Designing a nanobody against a bacterial SIMPL domain-containing protein

The site on this SIMPL domain-containing protein posed a problem of mixed chemistry. Its helices and strands placed greasy side chains beside acidic and basic ones, and a binder covering such a surface has to replace the water it displaces from polar groups. All structures and outcomes described here came from model predictions, not experiments.

Target sequence: MKRMLLMAAAALMAFTAATAQDFGETIPSVTVNGSSQLKVTPDILYLSISLDESDSKGKITLDEQRKAMFSALRKCGINIEKQLSVADMSSSFFKRRSSLSSSQYELKVSTADEARKVFDALNAAGITNVDLTRVACSKLDEYRTEARMAAIRNAKERAEQLAGAIGQSIGPCYEITDYTTDAQPVAMRANLMMKNSMATDEAMAAGAEPEVDIKQITITYNVSARFVLNTK

Starting nanobody: EVQLVESGGGLVQPGGSLRLSCAASGYTFRDDIMGWYRQAPGKGREFVAAITSLGRTYYADSVKGRFTISRDNSKNTVYLQMNSLRAEDTAVYYCAAERLIPDPKSYWGQGTQVTVSS

Residues are numbered sequentially along each chain, without an antibody numbering scheme. Each mutant was made from the current lead and compared with it. The first lead was the starting nanobody, which could not be placed on the target with confidence.

Mutant 1. The first edit was I101T, in the binder's CDR3, and its predicted binding was weaker than that of the current lead. Threonine kept the branched shape of isoleucine but made it smaller and more polar. Neither version had a reliable pose, so no contact could explain the loss, and the edit was dropped.

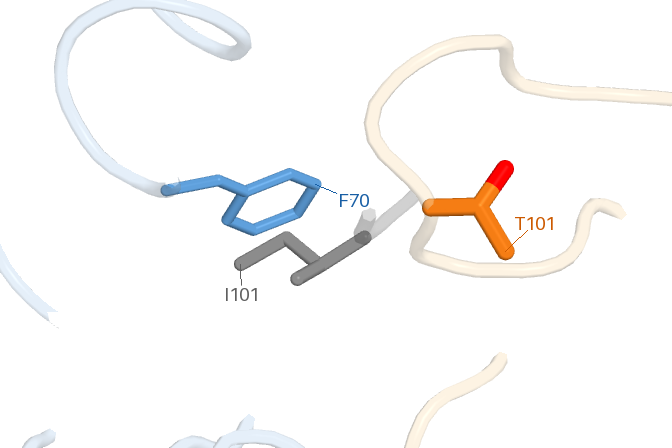
I101T near target F70, with the old binder overlaid on the new pose; old side chains are gray, new ones orange and target residues blue. Dashes in these pictures mark polar contacts in a single prediction; the discussion ignores those that don't recur across predictions.

Mutant 2. The M34G variant, edited in CDR1, was predicted to bind less strongly and was set aside. Its placement remained uncertain. This methionine usually points into a nanobody's core, so glycine may have left a cavity and loosened the loop.

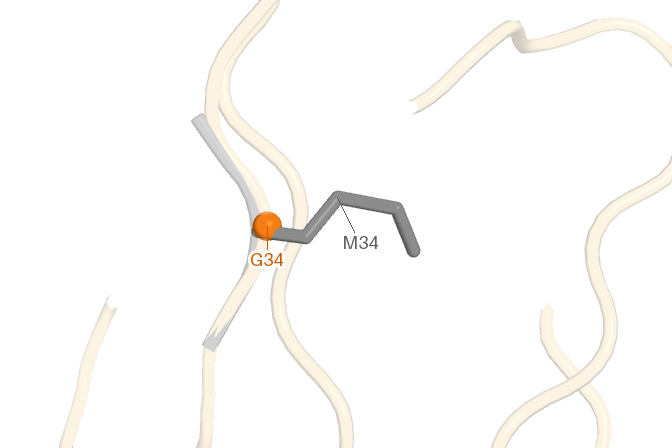
M34G, with the old binder overlaid on the new pose and no target residue close enough to draw.

Mutant 3. Think of I33A with M34G as a predicted downgrade to binding. The pair stripped two hydrophobic side chains from CDR1, again without a dependable pose, and was discarded. Since M34G had already fared worse alone, the result said little about I33A.

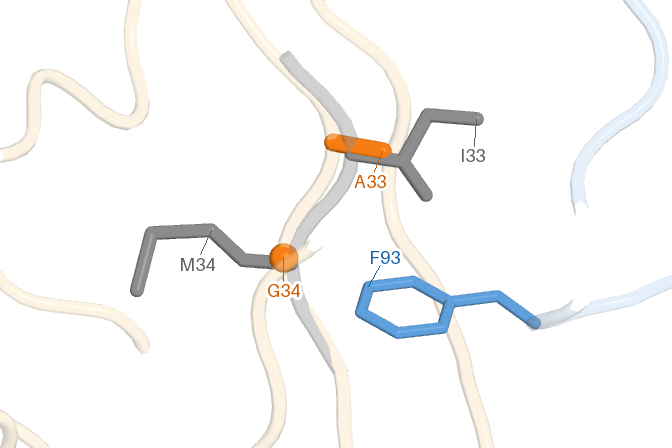
I33A and M34G with target F93, the old binder overlaid on the new pose.

Mutant 4. With G35F, at the end of CDR1, modelled binding was weaker than that of the current lead. A large ring where there had been no side chain might have crowded its neighbours, but no trustworthy pose was available to check this. Glycine stayed.

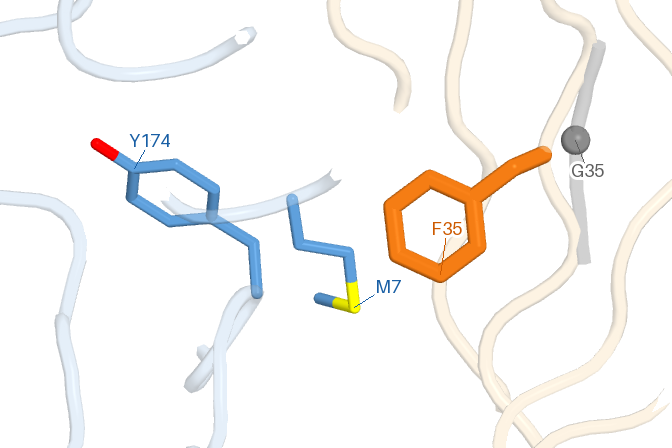
G35F with target M7 and Y174, the old binder overlaid on the new pose.

Mutant 5. The variant combining G35F with S106L, in CDR3, was expected to bind less strongly. Adding a second hydrophobic group did not rescue the phenylalanine or settle the pose. The starting nanobody remained the current lead.

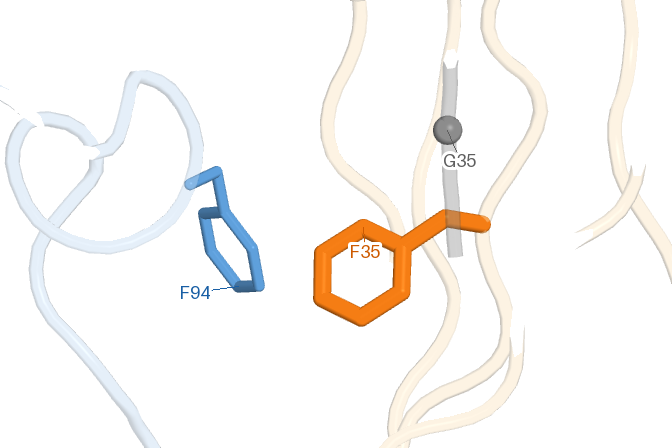
G35F, from the G35F/S106L mutant, with target F94.

Mutant 6. R56F, in CDR2, amounted to a large upgrade in predicted binding. Where the arginine version had no reliable placement, the new complex was well enough defined to show F56 resting against A87 and D88 on a target strand. An arginine might seem the natural partner for an aspartate, but a flat, rigid ring plausibly covered this stretch better, with less cost in shedding water. This mutant became the current lead.

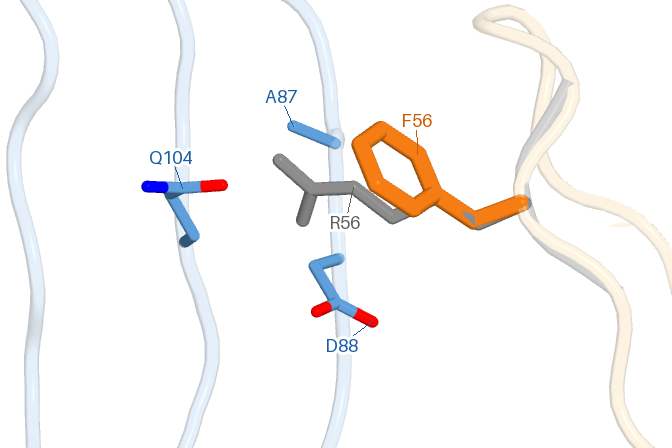
R56F with target A87, D88 and Q104, the old binder overlaid on the new pose.

Mutant 7. For K105E, in CDR3, computed binding was on par with that of the current lead. Neither lysine nor glutamate touched the target consistently, which probably explained why reversing the charge mattered so little. Elsewhere, binder R30 gained contact with target E81. The edit was not kept.

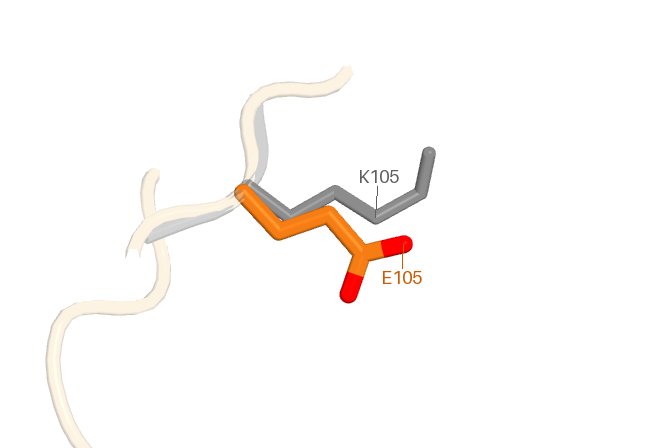
K105E, with no target residue close enough to draw.

Mutant 8. The Y58R variant, edited in CDR2, was predicted to bind less strongly. The tyrosine had hydrogen-bonded to target D88 and the backbone of M89 while lying against M89 and F94. Arginine kept that packing and made a salt bridge to D88, but lost the backbone bond. Its neighbours also shifted: binder I33 and A50 left target F94 and binder L54 left V86, while I33 reached V86 and binder F47 and E98 reached F93. The salt bridge may not have repaid the cost of putting a charge beside hydrophobic residues. Y58 was retained.

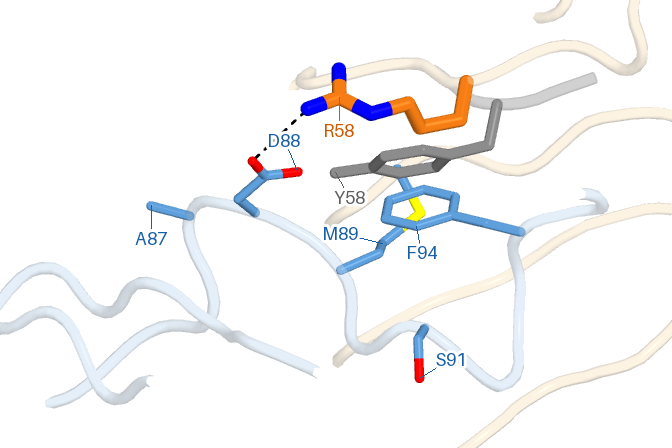
Y58R with target A87, D88, M89, S91 and F94.

Mutant 9. Think of D31L in CDR1, together with L100I in CDR3, as an upgrade to expected binding. Position 31 had no lasting target contact before or after. Binder L100 had touched target V86 and F93, whereas I100 touched only V86, and binder I101 lost its own contact with V86. These contacts did not explain the gain, and neither edit was tested alone. Both were carried into the new current lead, alongside R56F.

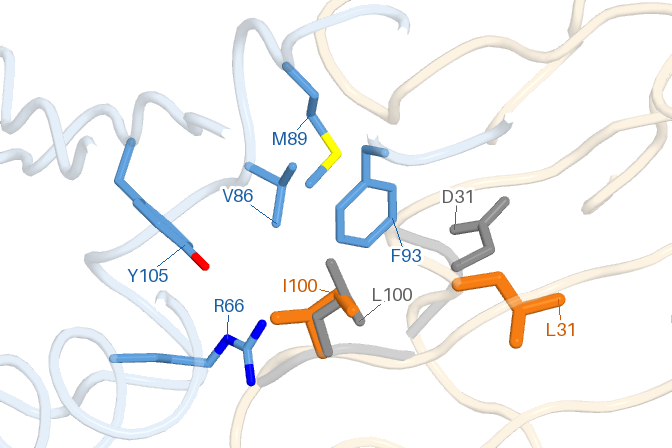
L100I and D31L with target R66, V86, M89, F93 and Y105.

Mutant 10. The next edit was L54Q, in CDR2, and predicted binding matched that of the current lead. Leucine had lain across target S85, V86, A87 and E106. Glutamine still touched V86 and A87 and hydrogen-bonded to S85 and E106. This half-polar patch seemed to accept either chemistry, and L54 stayed.

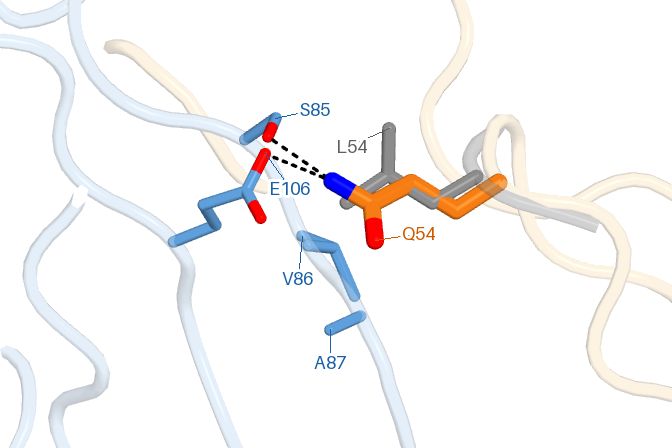
L54Q with target S85, V86, A87 and E106.

Mutant 11. The variant carrying I33M in CDR1 and I101K in CDR3 was predicted to bind far less strongly. Binder I33 had nestled against target M89, F93 and F94, and I101 had occupied a largely hydrophobic pocket formed by F70, I80, L84, S85 and Y105. With both changed, the complex no longer had a credible pose. Burying a charged lysine in that pocket was a likely cause, consistent with the earlier setback from polar threonine, but I33M could have contributed. Both edits were rejected.

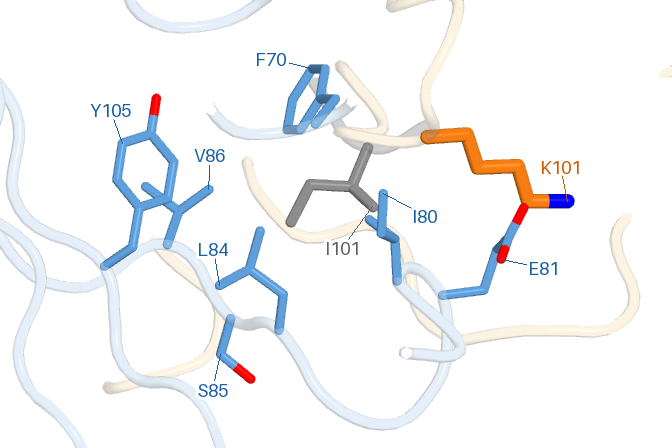
I101K, from the I33M/I101K mutant, with target F70, I80, L84, Y105 and nearby residues.

Mutant 12. P102N, in CDR3, was a neutral edit for modelled binding. Proline had leaned on target E81. Asparagine hydrogen-bonded to the helical residues R74 and E81 and touched both I80 and E81, while binder I101 regained V86. The new bonds may merely have replaced bonds to water, or been offset by the loss of proline's rigidity. The current lead was unchanged.

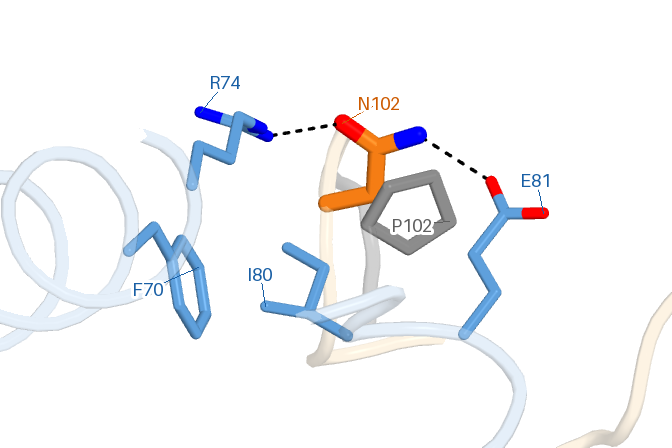
P102N with target F70, R74, I80 and E81.

Mutant 13. With Y58L, in CDR2, expected binding was level with that of the current lead. Leucine kept contact with target M89 but gave up F94 and both of the tyrosine's hydrogen bonds. In apparent compensation, binder Y37 bonded to the backbone of F93 and touched F94, and binder A50 reached M89. However, binder I33 left F93, T52 lost its bond to the A87 backbone, and L54 left V86. Taken with Y58R, this suggested that an uncharged side chain against M89 mattered more than any particular hydrogen bond. Tyrosine was kept.

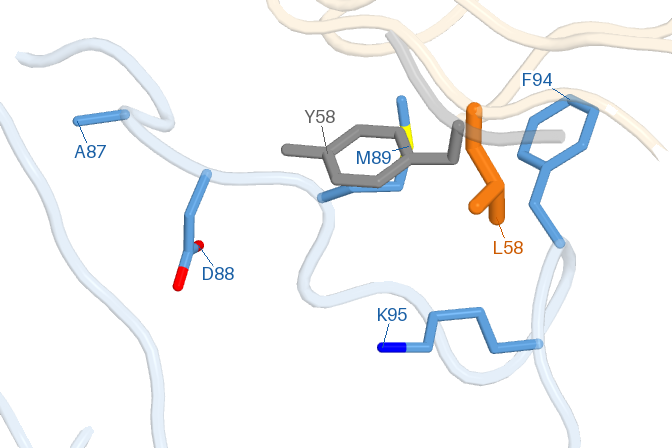
Y58L with target A87, D88, M89, F94 and K95.

Mutant 14. The variant with Y59L in CDR2 and I101V in CDR3 was expected to bind about as strongly. Binder Y59 had only grazed target K95, and leucine made no persistent contact. The shorter valine still reached F70 and I80 but no longer L84, S85 or Y105. The pocket appeared to tolerate a smaller hydrophobic residue, at least in this pairing. Neither edit was adopted.

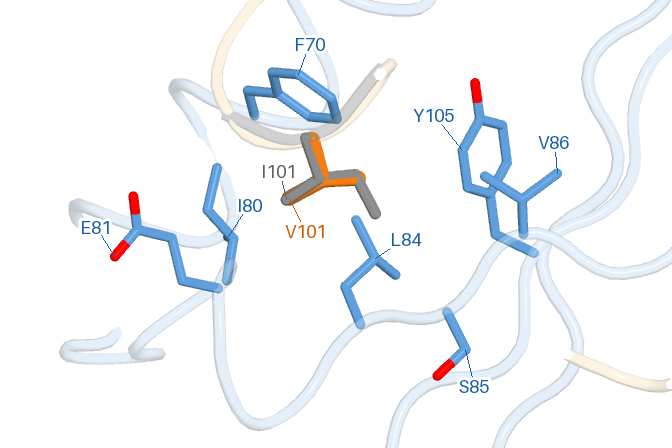
I101V, from the Y59L/I101V mutant, with target F70, I80, L84, S85, Y105 and nearby residues.

Mutant 15. Think of F56M in CDR2, paired with I101V, as a downgrade to computed binding. Methionine touched target D88 but lost A87, while valine reached F70, I80 and L84 but not S85 or Y105. Binder P102 gained I80, but T52 lost its bond to the A87 backbone and L54 left V86. Because valine had been tolerated in the previous mutant, suspicion fell on the missing ring, although F56M was never tested alone. The pair was dropped.

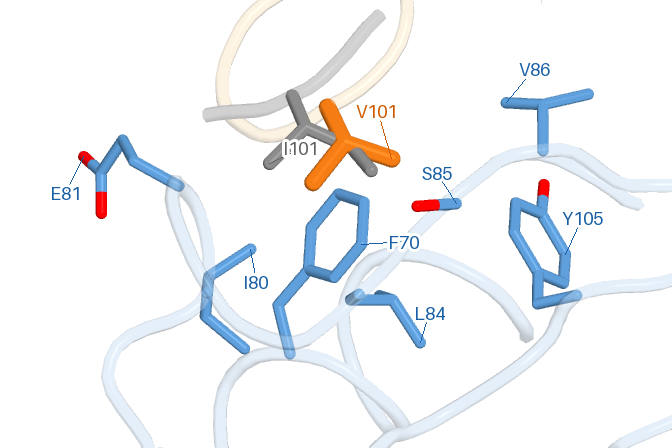
I101V, from the F56M/I101V mutant, with target F70, I80, L84, S85, Y105 and nearby residues.

Mutant 16. For I100D, in CDR3, predicted binding was weaker than that of the current lead. Isoleucine had touched only target V86. Aspartate kept that contact and added a salt bridge to R66 and a hydrogen bond to Y105, while binder E98 reached F93 and I101 reached V86. The extra contacts may not have covered the cost of stripping water from a carboxylate beside V86. I100 stayed.

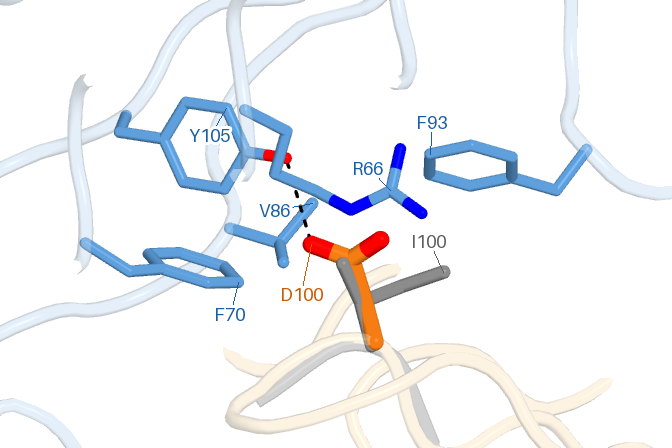
I100D with target R66, F70, V86, F93 and Y105.

The best design overall was mutant 9, carrying D31L, R56F and L100I. It was predicted to bind far better than the starting nanobody, although its modelled interface was only moderately confident.

Final nanobody: EVQLVESGGGLVQPGGSLRLSCAASGYTFRLDIMGWYRQAPGKGREFVAAITSLGFTYYADSVKGRFTISRDNSKNTVYLQMNSLRAEDTAVYYCAAERIIPDPKSYWGQGTQVTVSS

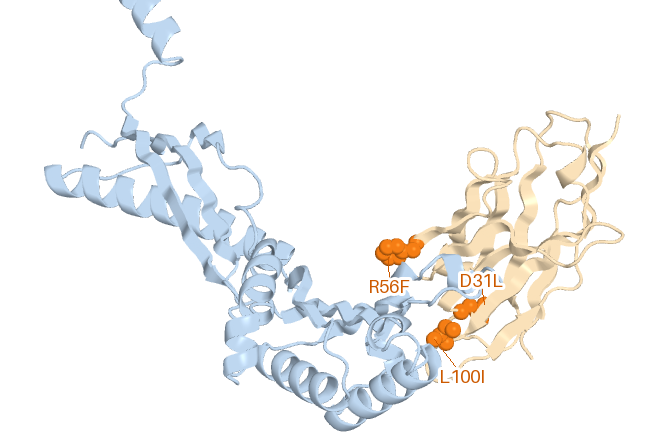
The whole final complex, with the target pale blue, the binder pale orange and the side chains that differ from the start as orange spheres.

The predictions favored a binder that covered the target's strand from L84 to M89, and the hydrophobic patches beside it, with mostly uncharged side chains. The clearest preference was for phenylalanine at binder position 56, over target A87 and D88. Position 101 suited a branched hydrophobic residue in the pocket around F70 and I80, position 100 an aliphatic one against V86, and position 58 tyrosine or leucine against M89. Binder I33, F47 and A50 gathered around target F94, while R30 and T52 hydrogen-bonded to the target backbone, although none of these was tested alone.

Polar replacements at binder positions 54 and 102, and a charge reversal at 105, were tolerated without predicted gain. The predictions argued against glycine at 34, phenylalanine at 35 and, less directly, polar or charged residues at 101. They also disfavored arginine at 58 and aspartate at 100, even though each formed a salt bridge with the target.